Biochemist: The target is an L,D-TPase catalytic domain-containing protein from an unclassified Bacteriovorax, possibly just one domain of it: MKKLIATILLFVSFNVFAEVDEIIIYKSSRQMFLMEKGNIFKEYSIRLSVKHNIPFFGMGPKRLRGDNRTPEGEYKVIRHVTEDWSNFKKSLLINYPNKADIKWGKENGYSVKELGDAIQIHGTPKRIDRSLKQFAMKYLGWMIDDEKELEEVLQKYIYPYKDWTNGCVAVNDNEIDEILKLVKKGTPVRIYRSNPSIIERLNNIGLAL

The starting design is a 78-residue minibinder: SKTPLEETLEFVEYATAGARRKLKKSAEEGGESMEEILEKFRSGVFAVMDLVLDDPAEKEAVERRFLEREAQLKAEAS

The two are predicted to dock like this:
Amino acid sequence: MKKLIATILLFVSFNVFAEVDEIIIYKSSRQMFLMEKGNIFKEYSIRLSVKHNIPFFGMGPKRLRGDNRTPEGEYKVIRHVTEDWSNFKKSLLINYPNKADIKWGKENGYSVKELGDAIQIHGTPKRIDRSLKQFAMKYLGWMIDDEKELEEVLQKYIYPYKDWTNGCVAVNDNEIDEILKLVKKGTPVRIYRSNPSIIERLNNIGLAL
Amino acid sequence: SKTPLEETLEFVEYATAGARRKLKKSAEEGGESMEEILEKFRSGVFAVMDLVLDDPAEKEAVERRFLEREAQLKAEAS
């Protein structure tokens, strides 16, 4: 009786502010979930590289610098990025390459540097991307007179619907603001090619081939 | 929230308004011909459509809306 009461009292004082304990990303369905104790707390639609739209060849994890693929595997958030060195206003940096990626690199004759780095979950870039600026100037510049209006058009009509990253995971600006409030350094980030529950449901009703 | 198709159709309305402004300005002040302005309008709408949409049926719907708006602009300018 006395020992049980003392044990309960010893657990009283710890302050825990983390509600989200895992990020799950499904590349094929363009889904990202913020998890809390096994439950979906938030869901986001994400954008990836156009490389992942190529049938058969676009499927698979990042292997090399410049391949424009998003990693697959178990990662973690290593920090919040709001600083000048990032091309994005706000982001989460993850620990790509992880130990499994580095092991794969060694087995295949690649250095850690050759695997790439700087994989982030991010909002829009600080500046309009050069290729998208060239597209916008070529096709839309005739009717748009200033850069602020051009950015608003891109934010409304293009960024939400076009895969445009070079391997990172993109969300909208209001979404990254929310994510940064909810997600702490060290949070697990699990990235899968496809959502197995969707495949399982289709198999259970005989529609999956 | 709006689907990619719904948002692209709104973009057609936005671009139509832009083309109308340029046609009115050209009629008042000179500059680009109607044919030049309408080619930029067409090029801009189709470039955004091809960037954002993959479904041929959705692209056809956007193309139909574009042709309707192009005809309206030509009628307004004549």

How does it sit?

Structural biologist: Every structure and binding verdict here is computed, not measured. Two binder helices cover a largely hydrophobic, helical patch. On helix 1, F11 lies against target L140, M143 and Y157, while E7, E10 and Y14 make polar contacts with target Y161, K156 and E149, respectively. Helix 2 brings A47 and L51 against target F135, and both helices meet target W142.

Biochemist: Should a variant with K2R, T3W and Y14F bind worse than this parent?

Structural biologist: Yes, far worse in the prediction, which finds no reliable pose. Binder K2 and T3 only graze target Y161, but Y14 rests on target M143 and V153 and hydrogen-bonds to E149. Phenylalanine lacks the hydroxyl for that bond, a plausible cost, though the other substitutions may contribute.

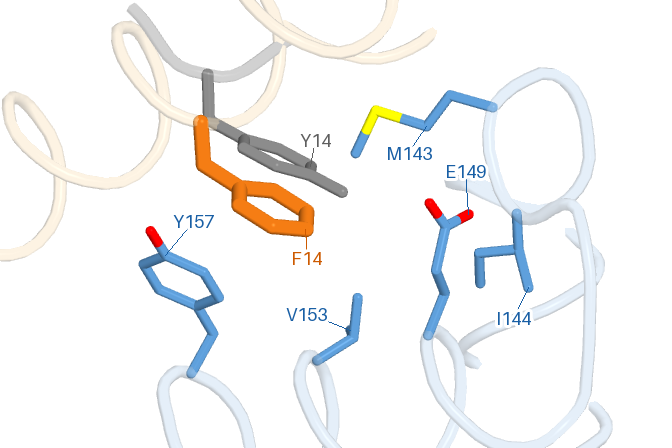
Y14F near target M143, E149 and V153, with the old side chain gray, the new one orange and target residues blue. Only one of the repeated predictions is pictured each time, with dashes for its possible hydrogen bonds; the discussion ignores those that don't recur across predictions.

Biochemist: How would you rate E7F with F11L?

Structural biologist: Most likely harmful to predicted binding. F7 still touches target K156 and Y161, but loses Y157 and the hydrogen bond to Y161. L11 keeps only target Y157, giving up L140 and M143, and binder V52 leaves target I158. Leucine may be too small to replace the ring.

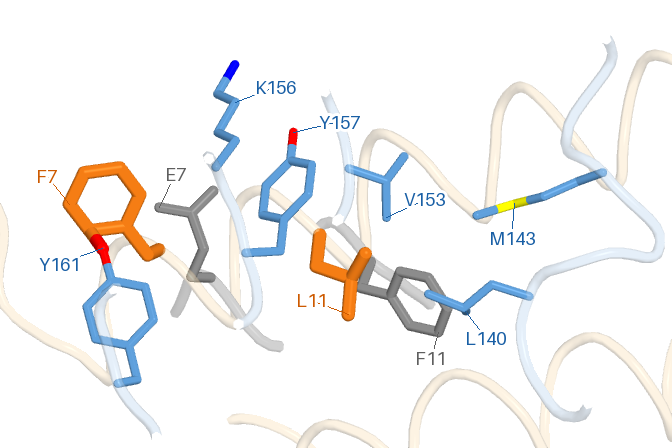
E7F and F11L with target L140, M143, K156, Y157 and Y161.

Biochemist: K40W with G44V: beneficial, detrimental or neutral?

Structural biologist: Strongly detrimental, by prediction, with no dependable placement. In the parent, K40 lies against target W142 and hydrogen-bonds to it through the binder backbone, while G44 skims target Y139 and L140. Added bulk at either position could hold helix 2 away.

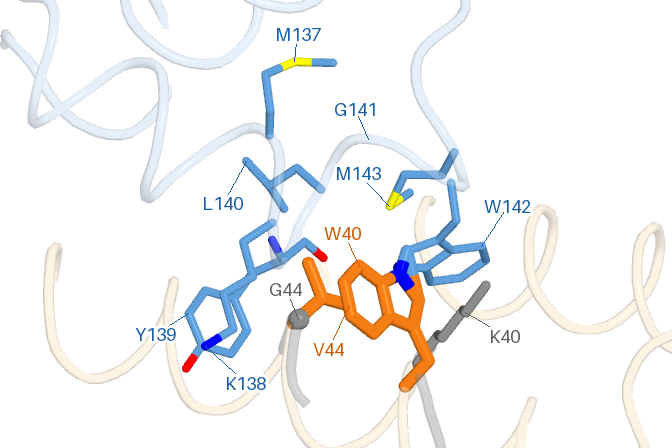
K40W and G44V beside target Y139, L140 and W142.

Biochemist: Would E10R, F11Y and V52L weaken binding?

Structural biologist: Yes, the predicted loss is large, and the pose is uncertain. Arginine replaces the acid that pairs with target K156 with a like charge. Tyrosine adds a hydroxyl to F11's greasy surroundings, and leucine enlarges V52, which touches target I158 and Y161. Any of these could matter.

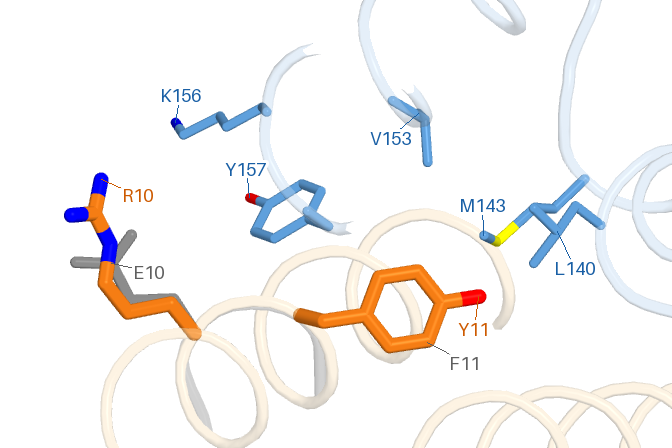
F11Y and E10R with target L140, M143, K156 and Y157.

Biochemist: What is your rating for P4A with E7M?

Structural biologist: Probably beneficial: predicted binding improves, and this becomes the parent. A4 touches target Y161 as proline did. M7 keeps glutamate's packing against target K156, Y157 and Y161 without its hydrogen bond. Binder K2 gains a backbone hydrogen bond to target Y161, while V52 loses target I158. An uncharged side chain may suit those rings, or removing proline may let the backbone settle.

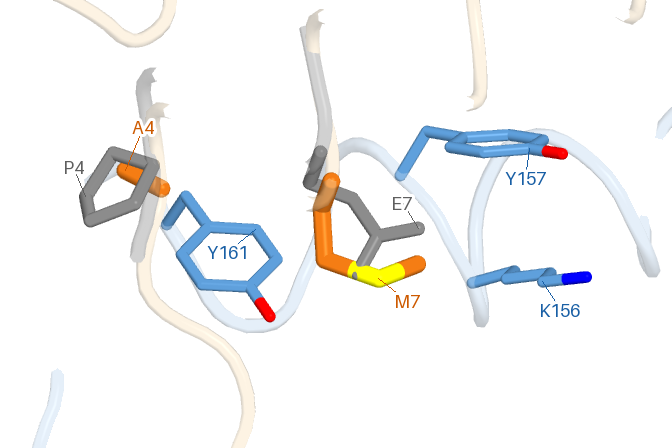
E7M and P4A beside target K156, Y157 and Y161.

Biochemist: Which label fits T3S with G18A?

Structural biologist: Neutral. Predicted binding is about the same, so the parent stays. S3, like threonine, only brushes target Y161. The methyl of A18 turns glycine's glancing contact with target W142 and M143 into real packing, without an evident gain.

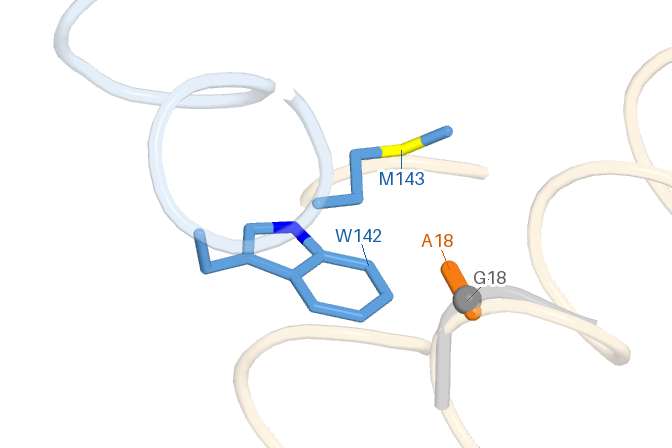
G18A next to target W142 and M143.

Biochemist: Is G18A with S43K and V48N worse than the parent?

Structural biologist: No, it should bind better, and all three carry forward. A18 again meets target W142 and M143, and K43, like serine, hardly reaches target Y139. N48 gives up valine's packing on target L140 and just grazes F135, Y157 and I158. The contacts don't explain the improvement.

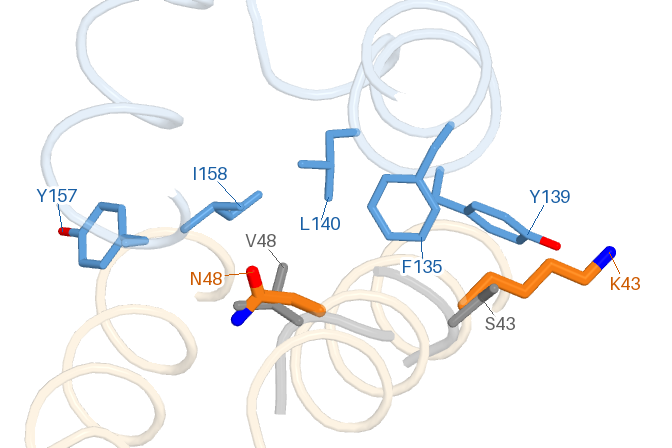
V48N and S43K among target F135, Y139, L140, Y157 and I158.

Biochemist: Rate M7Q with G44V for me.

Structural biologist: Very harmful, most likely, as no convincing complex is predicted. Glutamine puts a polar amide where methionine lies against target K156, Y157 and Y161, though the starting design accommodates glutamate there. G44V has now appeared twice with this result, so I suspect valine crowds target Y139 and L140, although it never appears alone.

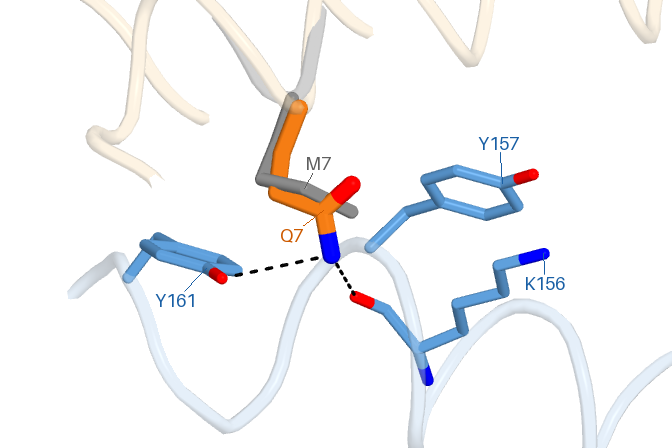
M7Q facing target K156, Y157 and Y161.

Biochemist: And your label for F11L, Y14M and A19M?

Structural biologist: Detrimental, with a large predicted drop and a shifted pose. L11 keeps target M143 but trades L140 and Y157 for W142. M14 loses the hydrogen bond to target E149, and M19 lacks alanine's steady contact with target W142. Binder K22 gains a salt bridge to target D145, but K2 and A4 lose their original holds on target Y161. The two aromatic rings may help keep helix 1 in register.

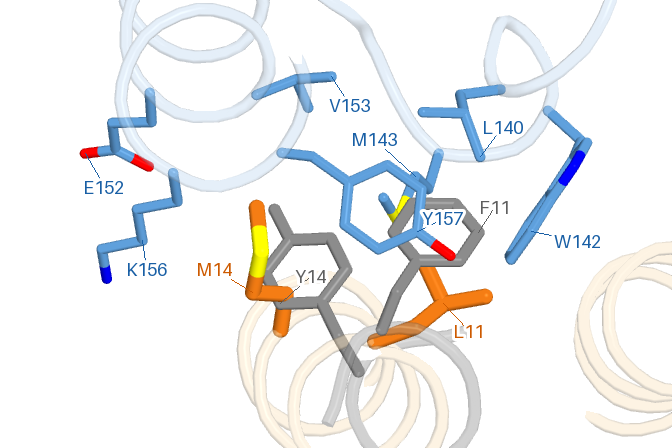
Y14M and F11L with target L140, W142, M143, V153 and Y157.

Biochemist: Do you expect A4V with F11A to bind worse?

Structural biologist: Yes, far worse, and the model cannot place it confidently. Valine adds branching beside target Y161, while alanine removes the binder ring that spans target L140, M143 and Y157. An unfilled space there is my guess, consistent with the other F11 replacements.

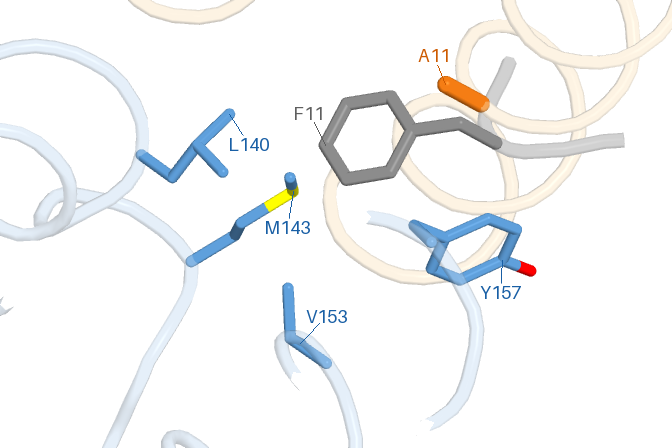
F11A opposite target L140, M143, V153 and Y157.

Biochemist: How do A19L and K40R rate?

Structural biologist: Most likely very harmful in the model. L19 has no lasting target contact, whereas alanine touches target W142. R40 still lies against that tryptophan, but hydrogen-bonds to its backbone, where K40 used its own backbone. The binder shifts, with K22 pairing with target D145, while K2 and A4 lose their contacts with target Y161 and M7 leaves target K156. I can't separate the two substitutions.

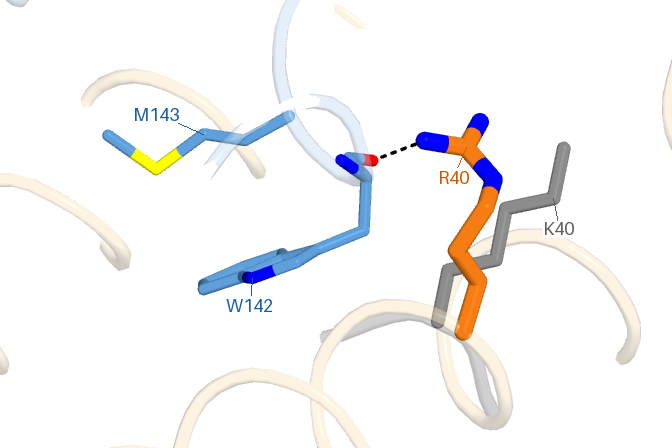
K40R near target W142 and M143, with the old binder overlaid on the new pose.

Biochemist: Choose a label for T3V, L51W and V52I.

Structural biologist: Detrimental, and severely so in the prediction, which yields no trustworthy pose. T3 is peripheral, but binder L51 fits among target F135, I158 and K162, and V52 touches target Y161. Tryptophan and isoleucine may overfill that end of the interface.

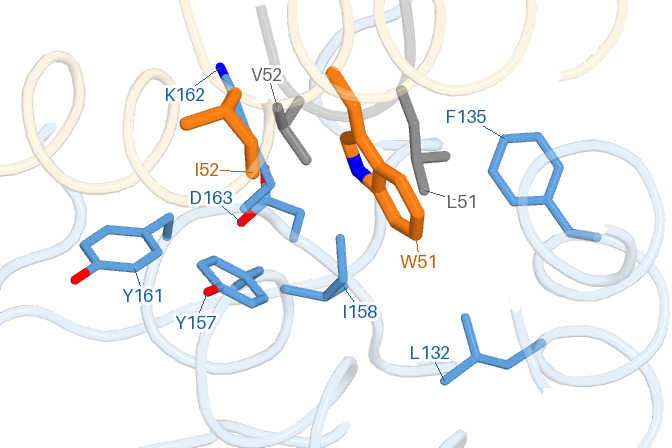
L51W and V52I with target F135, I158, Y161 and K162.

Biochemist: Should E10D, F41Y and A47E fall below the parent?

Structural biologist: Yes, far below in predicted binding, with no settled pose. Binder E10 by now only grazes target K156 and Y157, so shortening it seems a small change. F41Y adds a hydroxyl near target W142, and A47E puts a charge against target F135 and Y139. Burying that charge could be costly.

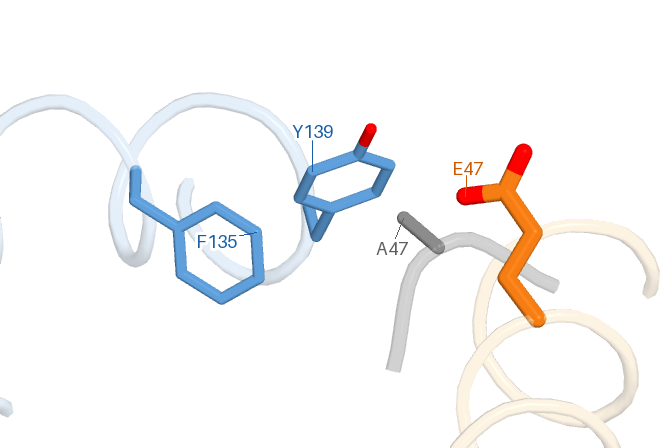
A47E against target F135 and Y139.

Biochemist: Your rating for K2W with N48W?

Structural biologist: Very harmful to predicted binding, most likely. W48 packs against target L140, V153, Y157 and I158, much more than asparagine does. But W2 loses the backbone hydrogen bond to target Y161, binder L51 loses target K162, and V52 loses target Y161. The large ring at 48 may fill one space while prying its neighbors away.

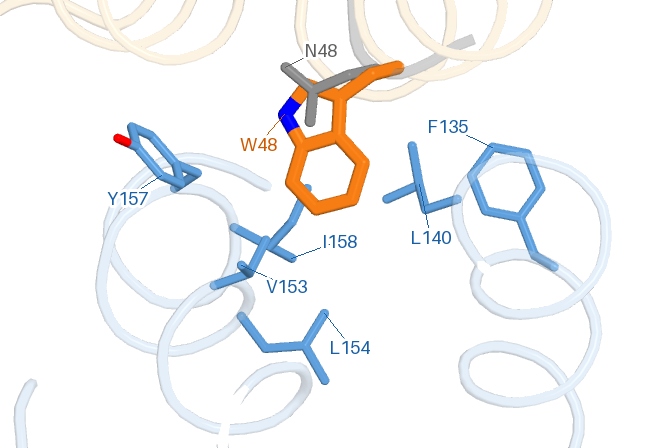
N48W among target L140, V153, Y157 and I158.

Biochemist: Where would you class M7A with A19L?

Structural biologist: Beneficial. It is predicted to bind better and becomes the parent. A7 keeps target Y161 while giving up K156 and Y157. L19 packs against target W142, as alanine did, and binder Y14 adds packing against target E149. Since A19L also appears in the shifted K40R variant, its effect may depend on the accompanying residues.

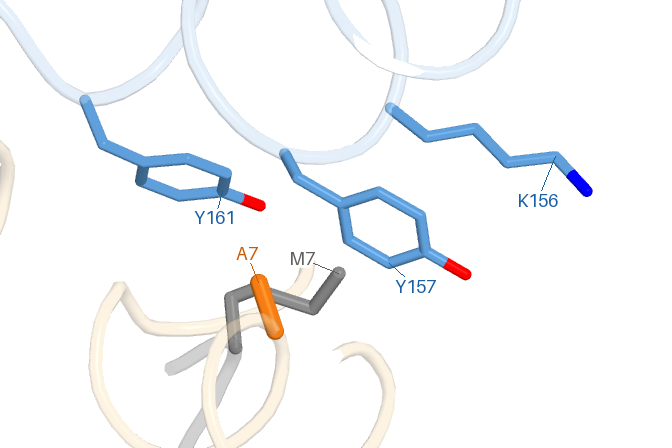
M7A beside target K156, Y157 and Y161.

Biochemist: Would A7M, A18L and F41Y bind worse?

Structural biologist: Yes, much worse as modelled, and the pose moves. M7 touches only target Y161, as alanine did. L18 keeps target M143 but loses W142, while Y41 adds M143 to its W142 contact. Binder R21 pairs with target E152, but Y14 loses target E149 and A4 loses target Y161. Leucine may be too large at 18. Alternatively, M7 and L19 may combine poorly, as both variants with that pair shift.

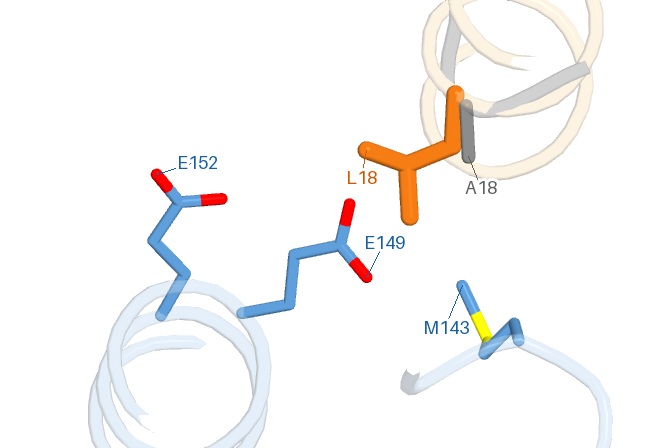
A18L near target M143, E149 and E152, with the old binder overlaid on the new pose.

Biochemist: Which design comes out best overall?

Structural biologist: The M7A and A19L variant, with a confident interface and far better predicted binding than the start. Relative to that start, it carries P4A, E7A, G18A, A19L, S43K and V48N: SKTALEATLEFVEYATAALRRKLKKSAEEGGESMEEILEKFRKGVFANMDLVLDDPAEKEAVERRFLEREAQLKAEAS

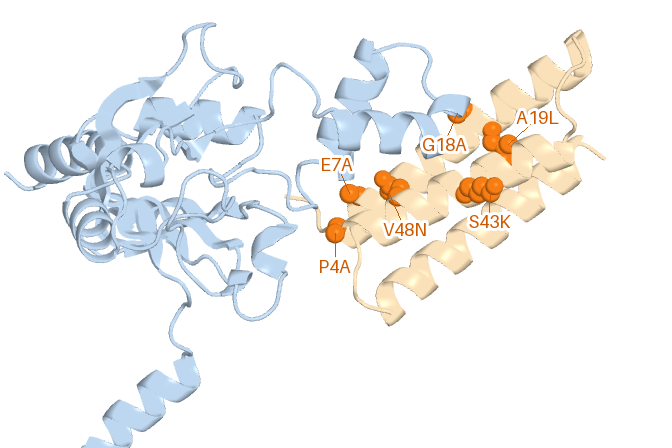
The final complex, with the target pale blue, the binder pale orange and side chains that differ from the start as orange spheres.

Biochemist: So what does this target want from a binder?

Structural biologist: The predictions favor keeping two aromatics on helix 1: F11 against target L140, M143 and Y157, and Y14 with its hydroxyl reaching target E149. Binder A18, L19, K40 and F41 surround target W142, and A15 meets target M143. At target Y161, the favored arrangement is a backbone hydrogen bond from K2, with small side chains at binder 4 and 7 and valine at 52. On helix 2, A47 and L51 supply compact hydrophobic cover for target F135.

The predictions disfavor variants that replace F11 or Y14, enlarge G44, put a charge at binder 47, or place tryptophan at 48 or 51. Extra contacts can come at the price of existing ones. Because every variant combines substitutions, these preferences for individual positions remain inferences.